# Binding a greasy surface with charged edges

How does a small protein cover exposed aromatic side chains while also accommodating the charges and backbone groups around them? This is the problem posed by our target, a DUF192 domain-containing protein from Leptolinea. Structures and outcomes here all come from computational prediction, and none is a laboratory measurement.

Target: MRVVKITNLSNTSSIPLELGICSNFISRLRGLMFTQSIPMDGGHFFINPSEDRINSAIHMFFMEIDLAIIWLDSAGKVVDKIYANRWKTLAAPCKNARYIIETHPDRLREYNCGDVLEIKYE

Starting binder: QVFQLDELAEFVREFREARKQGASPKELAKVVEKLLKAAEELAKKTERELKKAKGDEKERERLRDKIAALQILMGFFEEVIEYFEELAAQ

Modelled complex:
Amino acid sequence: MRVVKITNLSNTSSIPLELGICSNFISRLRGLMFTQSIPMDGGHFFINPSEDRINSAIHMFFMEIDLAIIWLDSAGKVVDKIYANRWKTLAAPCKNARYIIETHPDRLREYNCGDVLEIKYE
Amino acid sequence: QVFQLDELAEFVREFREARKQGASPKELAKVVEKLLKAAEELAKKTERELKKAKGDEKERERLRDKIAALQILMGFFEEVIEYFEELAAQ
């Protein structure tokens, strides 16, 4: 699985994330299905083919952990964020997004709409 | 827009209990079929709500988003059913 390093250029005290790149929910299912915990710097990074609002929707079915969900536009700017509840949440961003970050829920407060993130493929 | 899908909660609990008790992939697929059916019914209910929401464009947009997101979820449930059926065939 390829990885990406995410750095919040707008919040220098935020420790970078190391995320596995996923192309679809079934890959996420195989990676996180029934997972009981996630590292503080881990998670998944979704890349949409184009900037879109509805195709950037997420759901939490088959997740046994809550997640921080952060949506980015093509420039790497945060356009929306939510706390997502395991098994329950279905959500779409309020603005078009190209990228979706899912990470440890305690990391959510480190990101705000308008923050600019550096996306570094490794 | 965040949607908490309480209408599916019963079948979520059923799936989680079945897995906890060691249900086979075939048995788990059958519970996901119930989730799929429940999502389909919720989408139909939401379409009816959309028809009744004439003159409230903000509510109509929320309902359109919910329908589209449910359609994405239904497609995912179909993939999960296939996944478990493939496991059962191994």

The binder has 90 residues, forming a short strand and three helices. Its strand pairs with the target's strand at L90 and A92, while its helices cover the target's loop residues F61, F62 and W87 and reach helical F25. The target's R53 and E64 offer charged partners. Each trial changes the parent sequence, meaning the best binder so far.

## 1. F3A

If F3A is engineered into this binder, the target is predicted to find it a looser partner. The binder's strand residue F3 both hydrogen-bonds to the backbone of target L90 and packs against that residue. Alanine keeps the bond but loses the packing, suggesting that strand pairing benefits from side-chain burial. F3 stays.

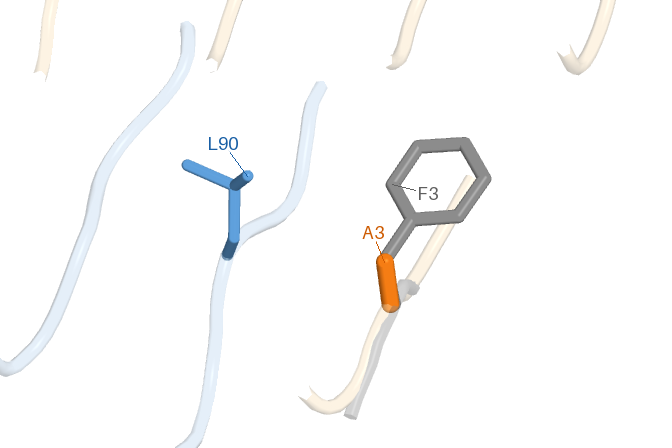
F3A beside target L90, with the old side chain gray, the new one orange and the target blue. The close-ups each come from a single predicted structure, whose polar contacts are dashed; the description keeps to bonds found in a majority of the models.

## 2. F77M

Adding F77M should make binding about the same. In the binder's third helix, F77 touches target F61 and F62, whereas methionine reaches only F61. The helix also gains contacts with target F25 and M33 while loosening around I54, so gains and losses may balance. The parent sequence stands.

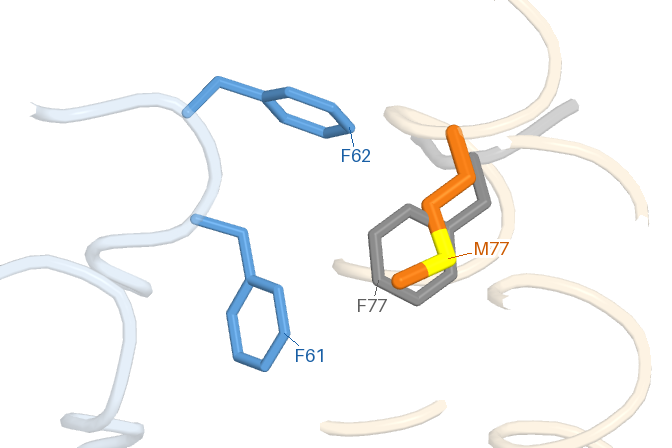
F77M with target F61 and F62.

## 3. V32T+D65R

Variant V32T+D65R roughly matches the parent sequence in predicted affinity. Threonine in the second helix only grazes target F62, which valine packed against. In the third helix, R65 puts a positive charge beside target R53, and the salt bridges from binder D65 and E61 both disappear. New packing, of R65 on target R53 and binder F3 on target A91 and A92, may compensate. Neither change is kept.

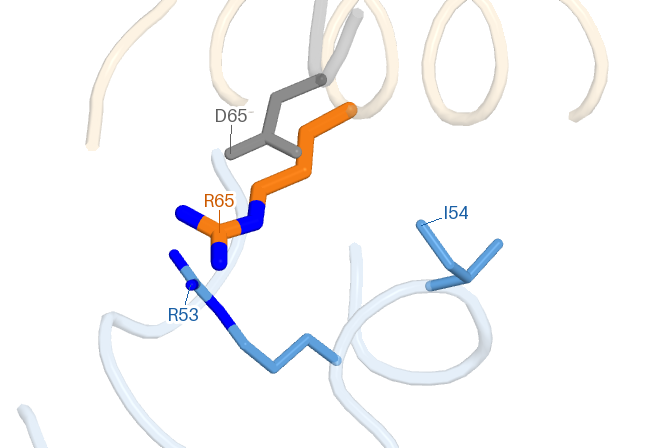
D65R with target R53 and I54.

## 4. R16Y+L73I

With R16Y+L73I, the binder is expected to be a looser partner. Tyrosine in the first helix trades arginine's salt bridge to target E64 for packing and hydrogen bonds to the backbone of target F62 and M63. Isoleucine in the third helix keeps target H59 and F61 and adds L90. Elsewhere, binder F15 loses target F34 and W87, and binder E61 loses its salt bridge. These losses may outweigh the gains, but neither change can be singled out, and both are dropped.

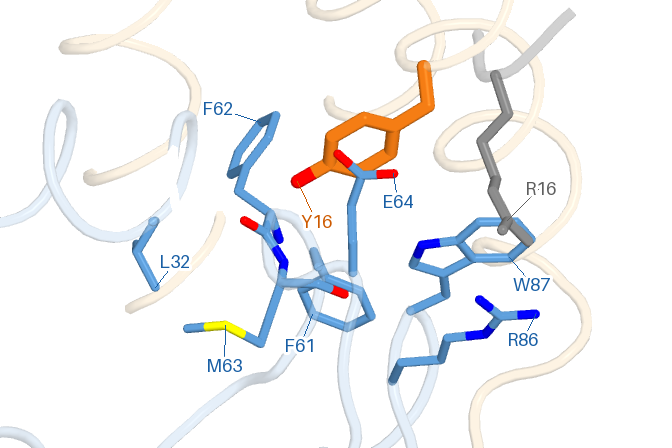
R16Y among target L32, F61, F62, M63, E64, R86 and W87.

## 5. Q1S+A68G

Adding Q1S+A68G should make binding tighter. Serine at the start of the binder's strand preserves the backbone hydrogen bond to target A92. Glycine in the third helix nearly gives up alanine's contact with target I54. These contacts do not explain the gain, and neither change is tested alone. Both enter the parent sequence.

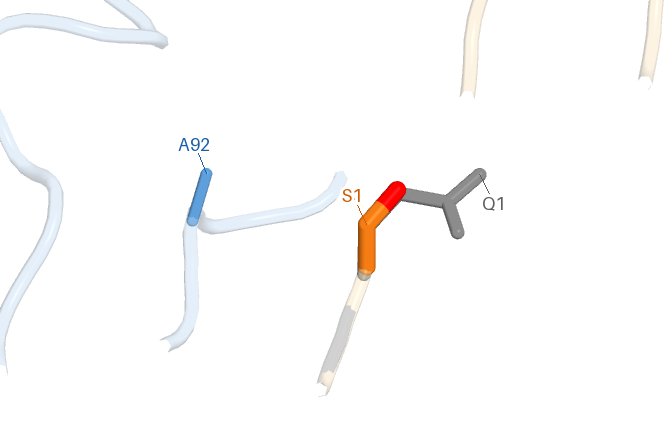
Q1S beside target A92.

## 6. F76L+F77Q

For variant F76L+F77Q, predicted affinity falls sharply. These neighbors in the third helix face the target's aromatic patch. Leucine retains target F25 and H59 but loses F62, and polar glutamine makes no stable contact where F77 covered F61 and F62. Uncovering these rings plausibly costs more than new contacts elsewhere repay, including a salt bridge from binder R19 to target E64. Both phenylalanines stay.

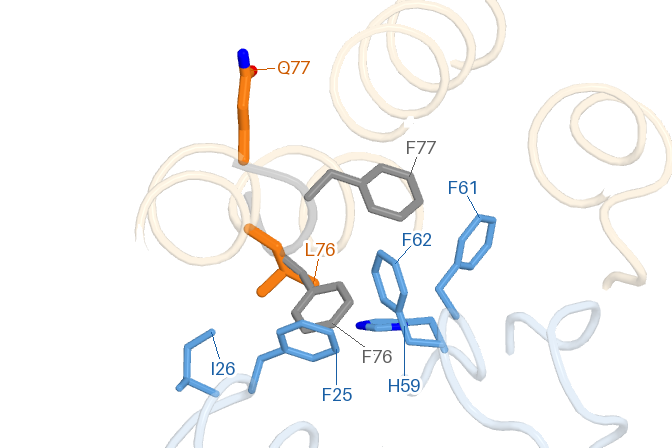
F76L+F77Q with target F25, I26, H59, F61 and F62.

## 7. E79Q

If E79Q is introduced, the target should find the binder an essentially unchanged partner. Glutamate in the third helix just brushes target I26, and neutral glutamine packs against it. This small addition apparently matters little, and E79 remains.

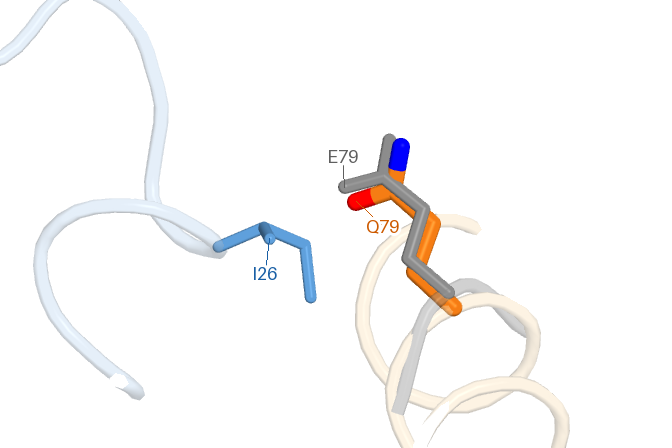
E79Q beside target I26.

## 8. V80L

Adding V80L should weaken binding. Valine in the third helix touches target L29 and F62, but the larger leucine keeps only F62. Binder V32 also loses target F62, and binder V2 loses target A91. Both side chains are hydrophobic, so the likely problem is size or shape. V80 stays.

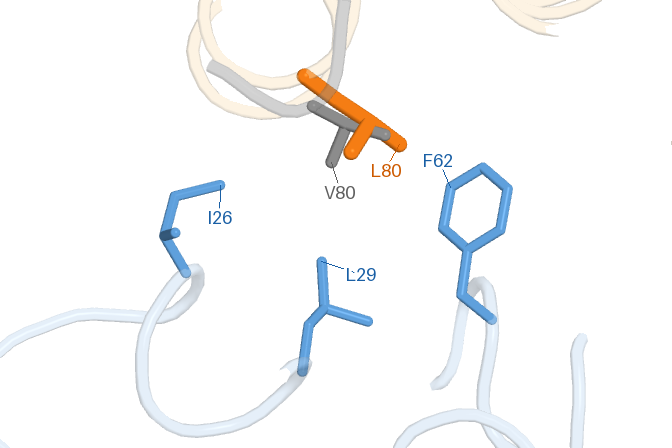
V80L with target I26, L29 and F62.

## 9. V12S

Variant V12S has increased predicted affinity relative to the parent sequence. Valine in the first helix packs against target F61 and W87, while serine touches only W87. A smaller, polar side chain might let the surrounding residues settle better, though the contacts alone do not account for the result. S12 is carried forward.

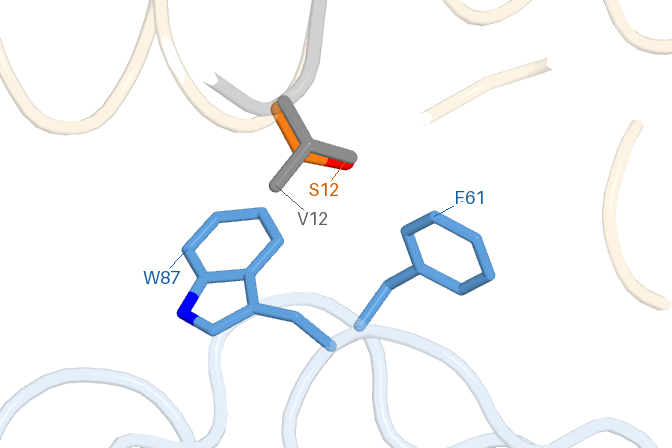
V12S with target F61 and W87.

## 10. R19K+E57D

With R19K+E57D, the binder is predicted to be a similar partner. Lysine in the first helix rests on target M33 instead of F34, while position 57 in the third helix has no lasting target contact with either acid. Both changes preserve charge, which may explain the tolerance. Neither is adopted.

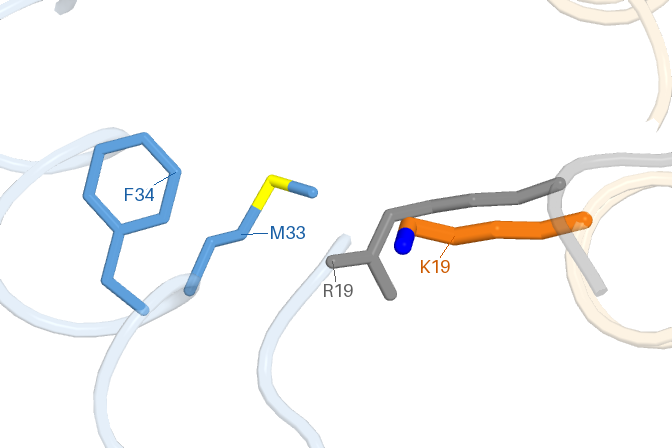
R19K with target M33 and F34.

## 11. R19K+K26A

Adding R19K+K26A should leave binding much as it is. This time lysine keeps arginine's contact with target F34, and position 26 in the second helix stays off the interface. A salt bridge from binder D6 to target K88 disappears without evident cost. The parent sequence is retained.

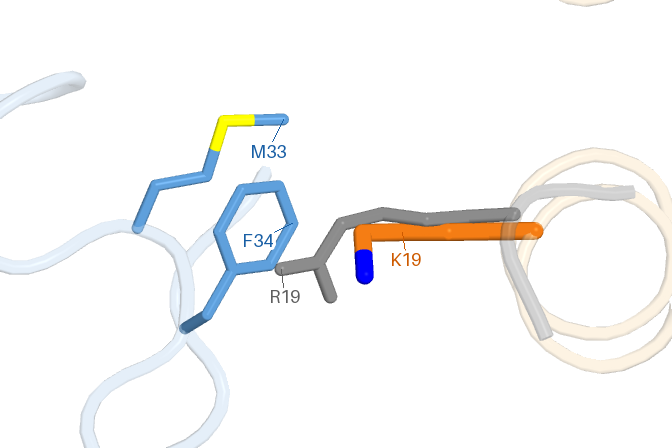
R19K beside target M33 and F34.

## 12. K30R+E79Q

Variant K30R+E79Q is about level with the parent sequence in computed affinity. Neither basic residue at position 30, in the second helix, engages the target. In the current parent sequence E79 packs against target F25, whereas glutamine only skims I26. That contact seems dispensable, and neither change is kept.

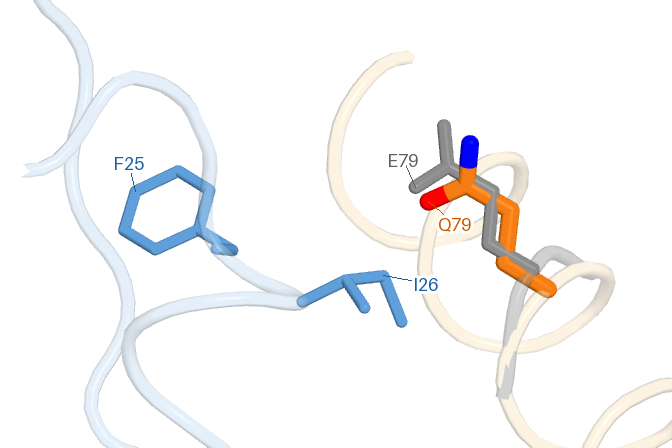
E79Q with target F25 and I26.

## 13. F3M

If F3M is engineered into the binder, the target is expected to find it a looser partner. Methionine keeps both the backbone bond and the packing with target L90. Nearby, however, binder Q4 loses target T89, and binder D6 loses its salt bridge to target K88. Together with F3A, this suggests that a broad, rigid ring seats the strand better than a small or flexible side chain. F3 stays.

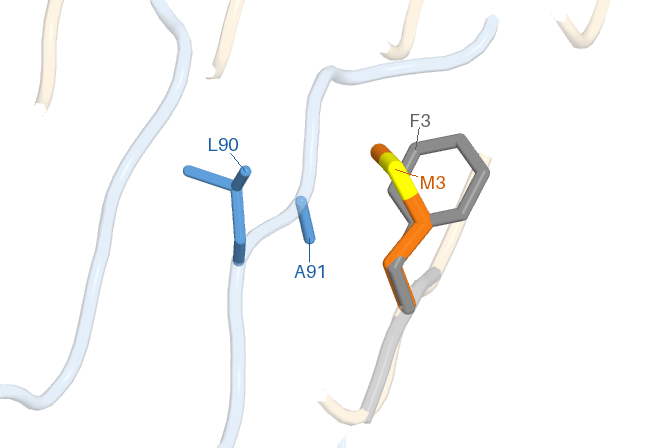
F3M with target L90 and A91.

## 14. R19K+K66L

Adding R19K+K66L should make binding weaker. Lysine 19 leaves target F34 and scarcely reaches M33, while position 66 in the third helix is marginal to target L90 as either lysine or leucine. Earlier tolerance of R19K casts suspicion on K66L, but it is not isolated, and its contacts offer no explanation. Both are discarded.

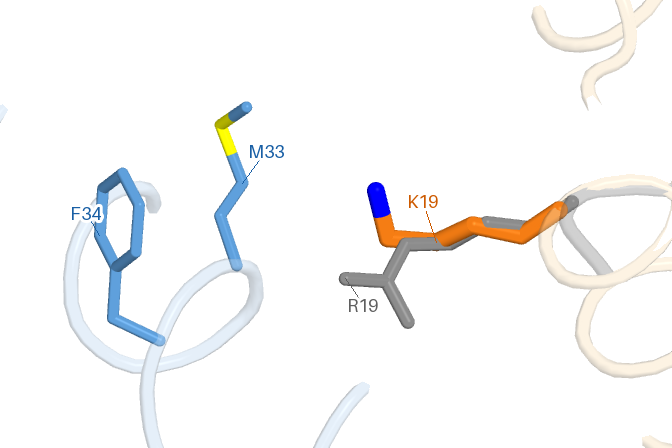
R19K near target M33 and F34.

## 15. E41K

Variant E41K shows about the same predicted affinity as the parent sequence. This second-helix position makes no steady target contact before or after, which probably explains why reversing its charge matters so little. E41 remains.

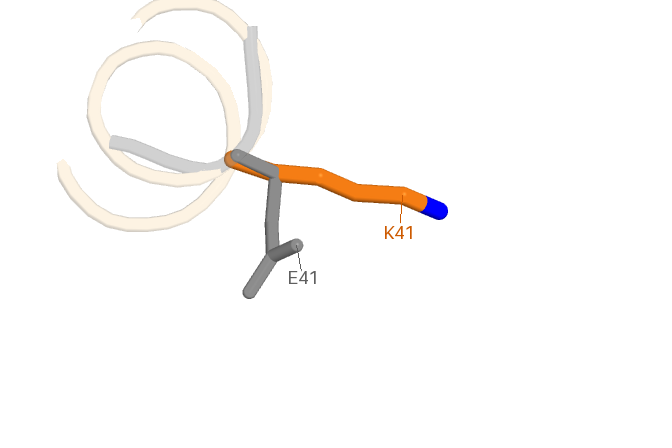
E41K, with no target residue close enough to draw.

## 16. F76L+E79D

With F76L+E79D, the binder is predicted to be a far looser partner. Leucine still touches target F25, H59 and F62, while the shorter aspartate loses target F25. Since E79Q gave up that contact harmlessly and both large declines involve F76L, the missing ring is the likelier cause, though it is never tested alone. Leucine may touch the same residues without filling the space between them. Neither change is kept.

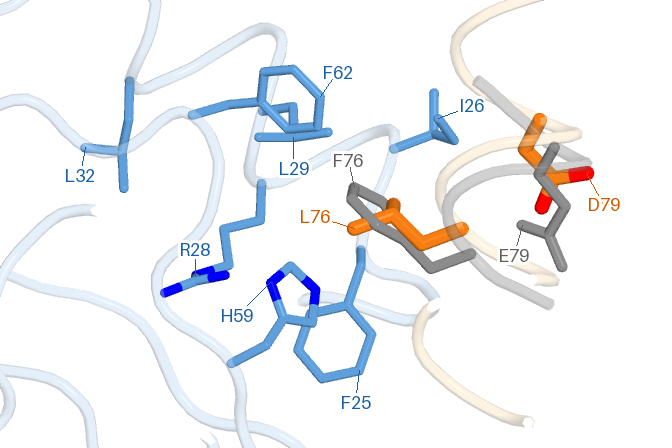
F76L+E79D among target F25, I26, R28, L29, L32, H59 and F62.

## 17. T46S

Adding T46S should make little difference to binding. Neither side chain at this second-helix position contacts the target. Binder F76 picks up target I26, without apparent benefit, and T46 stays.

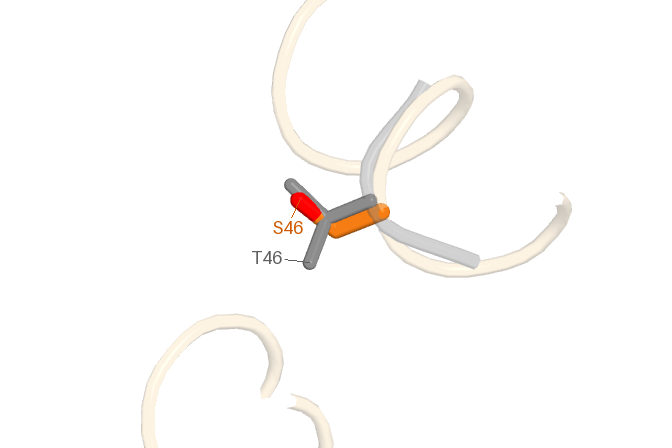
T46S, with no target residue near enough to show.

## 18. A43V

Variant A43V approximately matches the parent sequence in predicted affinity. The added bulk lies in the second helix, where neither residue engages the target, so it plausibly leaves the interface undisturbed. A43 stays.

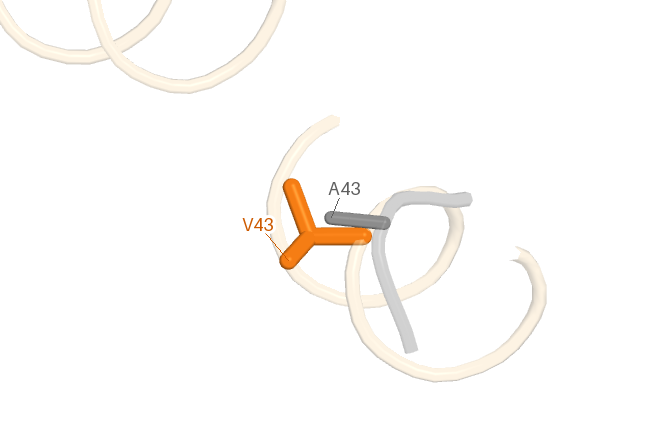
A43V, with no target residue within drawing range.

## What this target wants

The best design carries Q1S+V12S+A68G. It is predicted to bind more tightly than the starting binder, with a confidently modelled interface.

Final binder: SVFQLDELAEFSREFREARKQGASPKELAKVVEKLLKAAEELAKKTERELKKAKGDEKERERLRDKIGALQILMGFFEEVIEYFEELAAQ

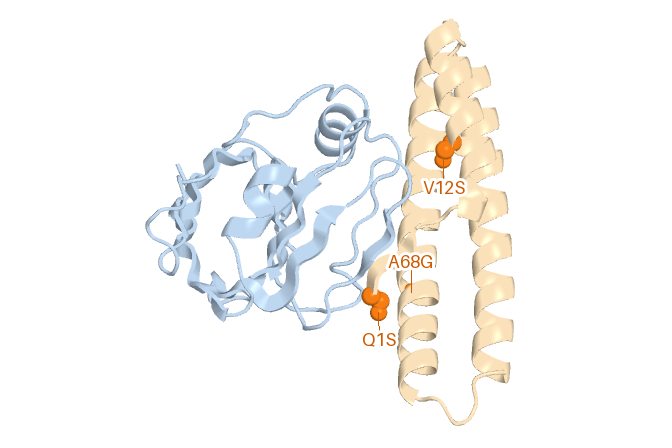
The final complex, with the target pale blue, the binder pale orange and side chains that differ from the start as orange spheres.

The predictions favor a binder strand paired with the target's backbone at K88, L90 and A92, with phenylalanine at binder position 3 covering target L90. They also favor a hydrophobic third helix over target F25, H59, F61 and F62: an aromatic ring at 76, phenylalanine or methionine at 77, and compact valine at 80. Binder L5, L8, F15 and L73 complete the cover.

Small side chains suit some positions, with serine preferred at binder position 12 beside target W87, and S1 and G68 favored as a pair. At the edges, binder R16 pairs with target E64, and binder E61 and D65 with target R53, although the R53 bridges appear replaceable.

The predictions argue against alanine or methionine at binder position 3, leucine at 80, and the combinations that remove the ring at 76. R16Y+L73I and R19K+K66L are also disfavored, while the tested changes away from the interface offer no predicted gain.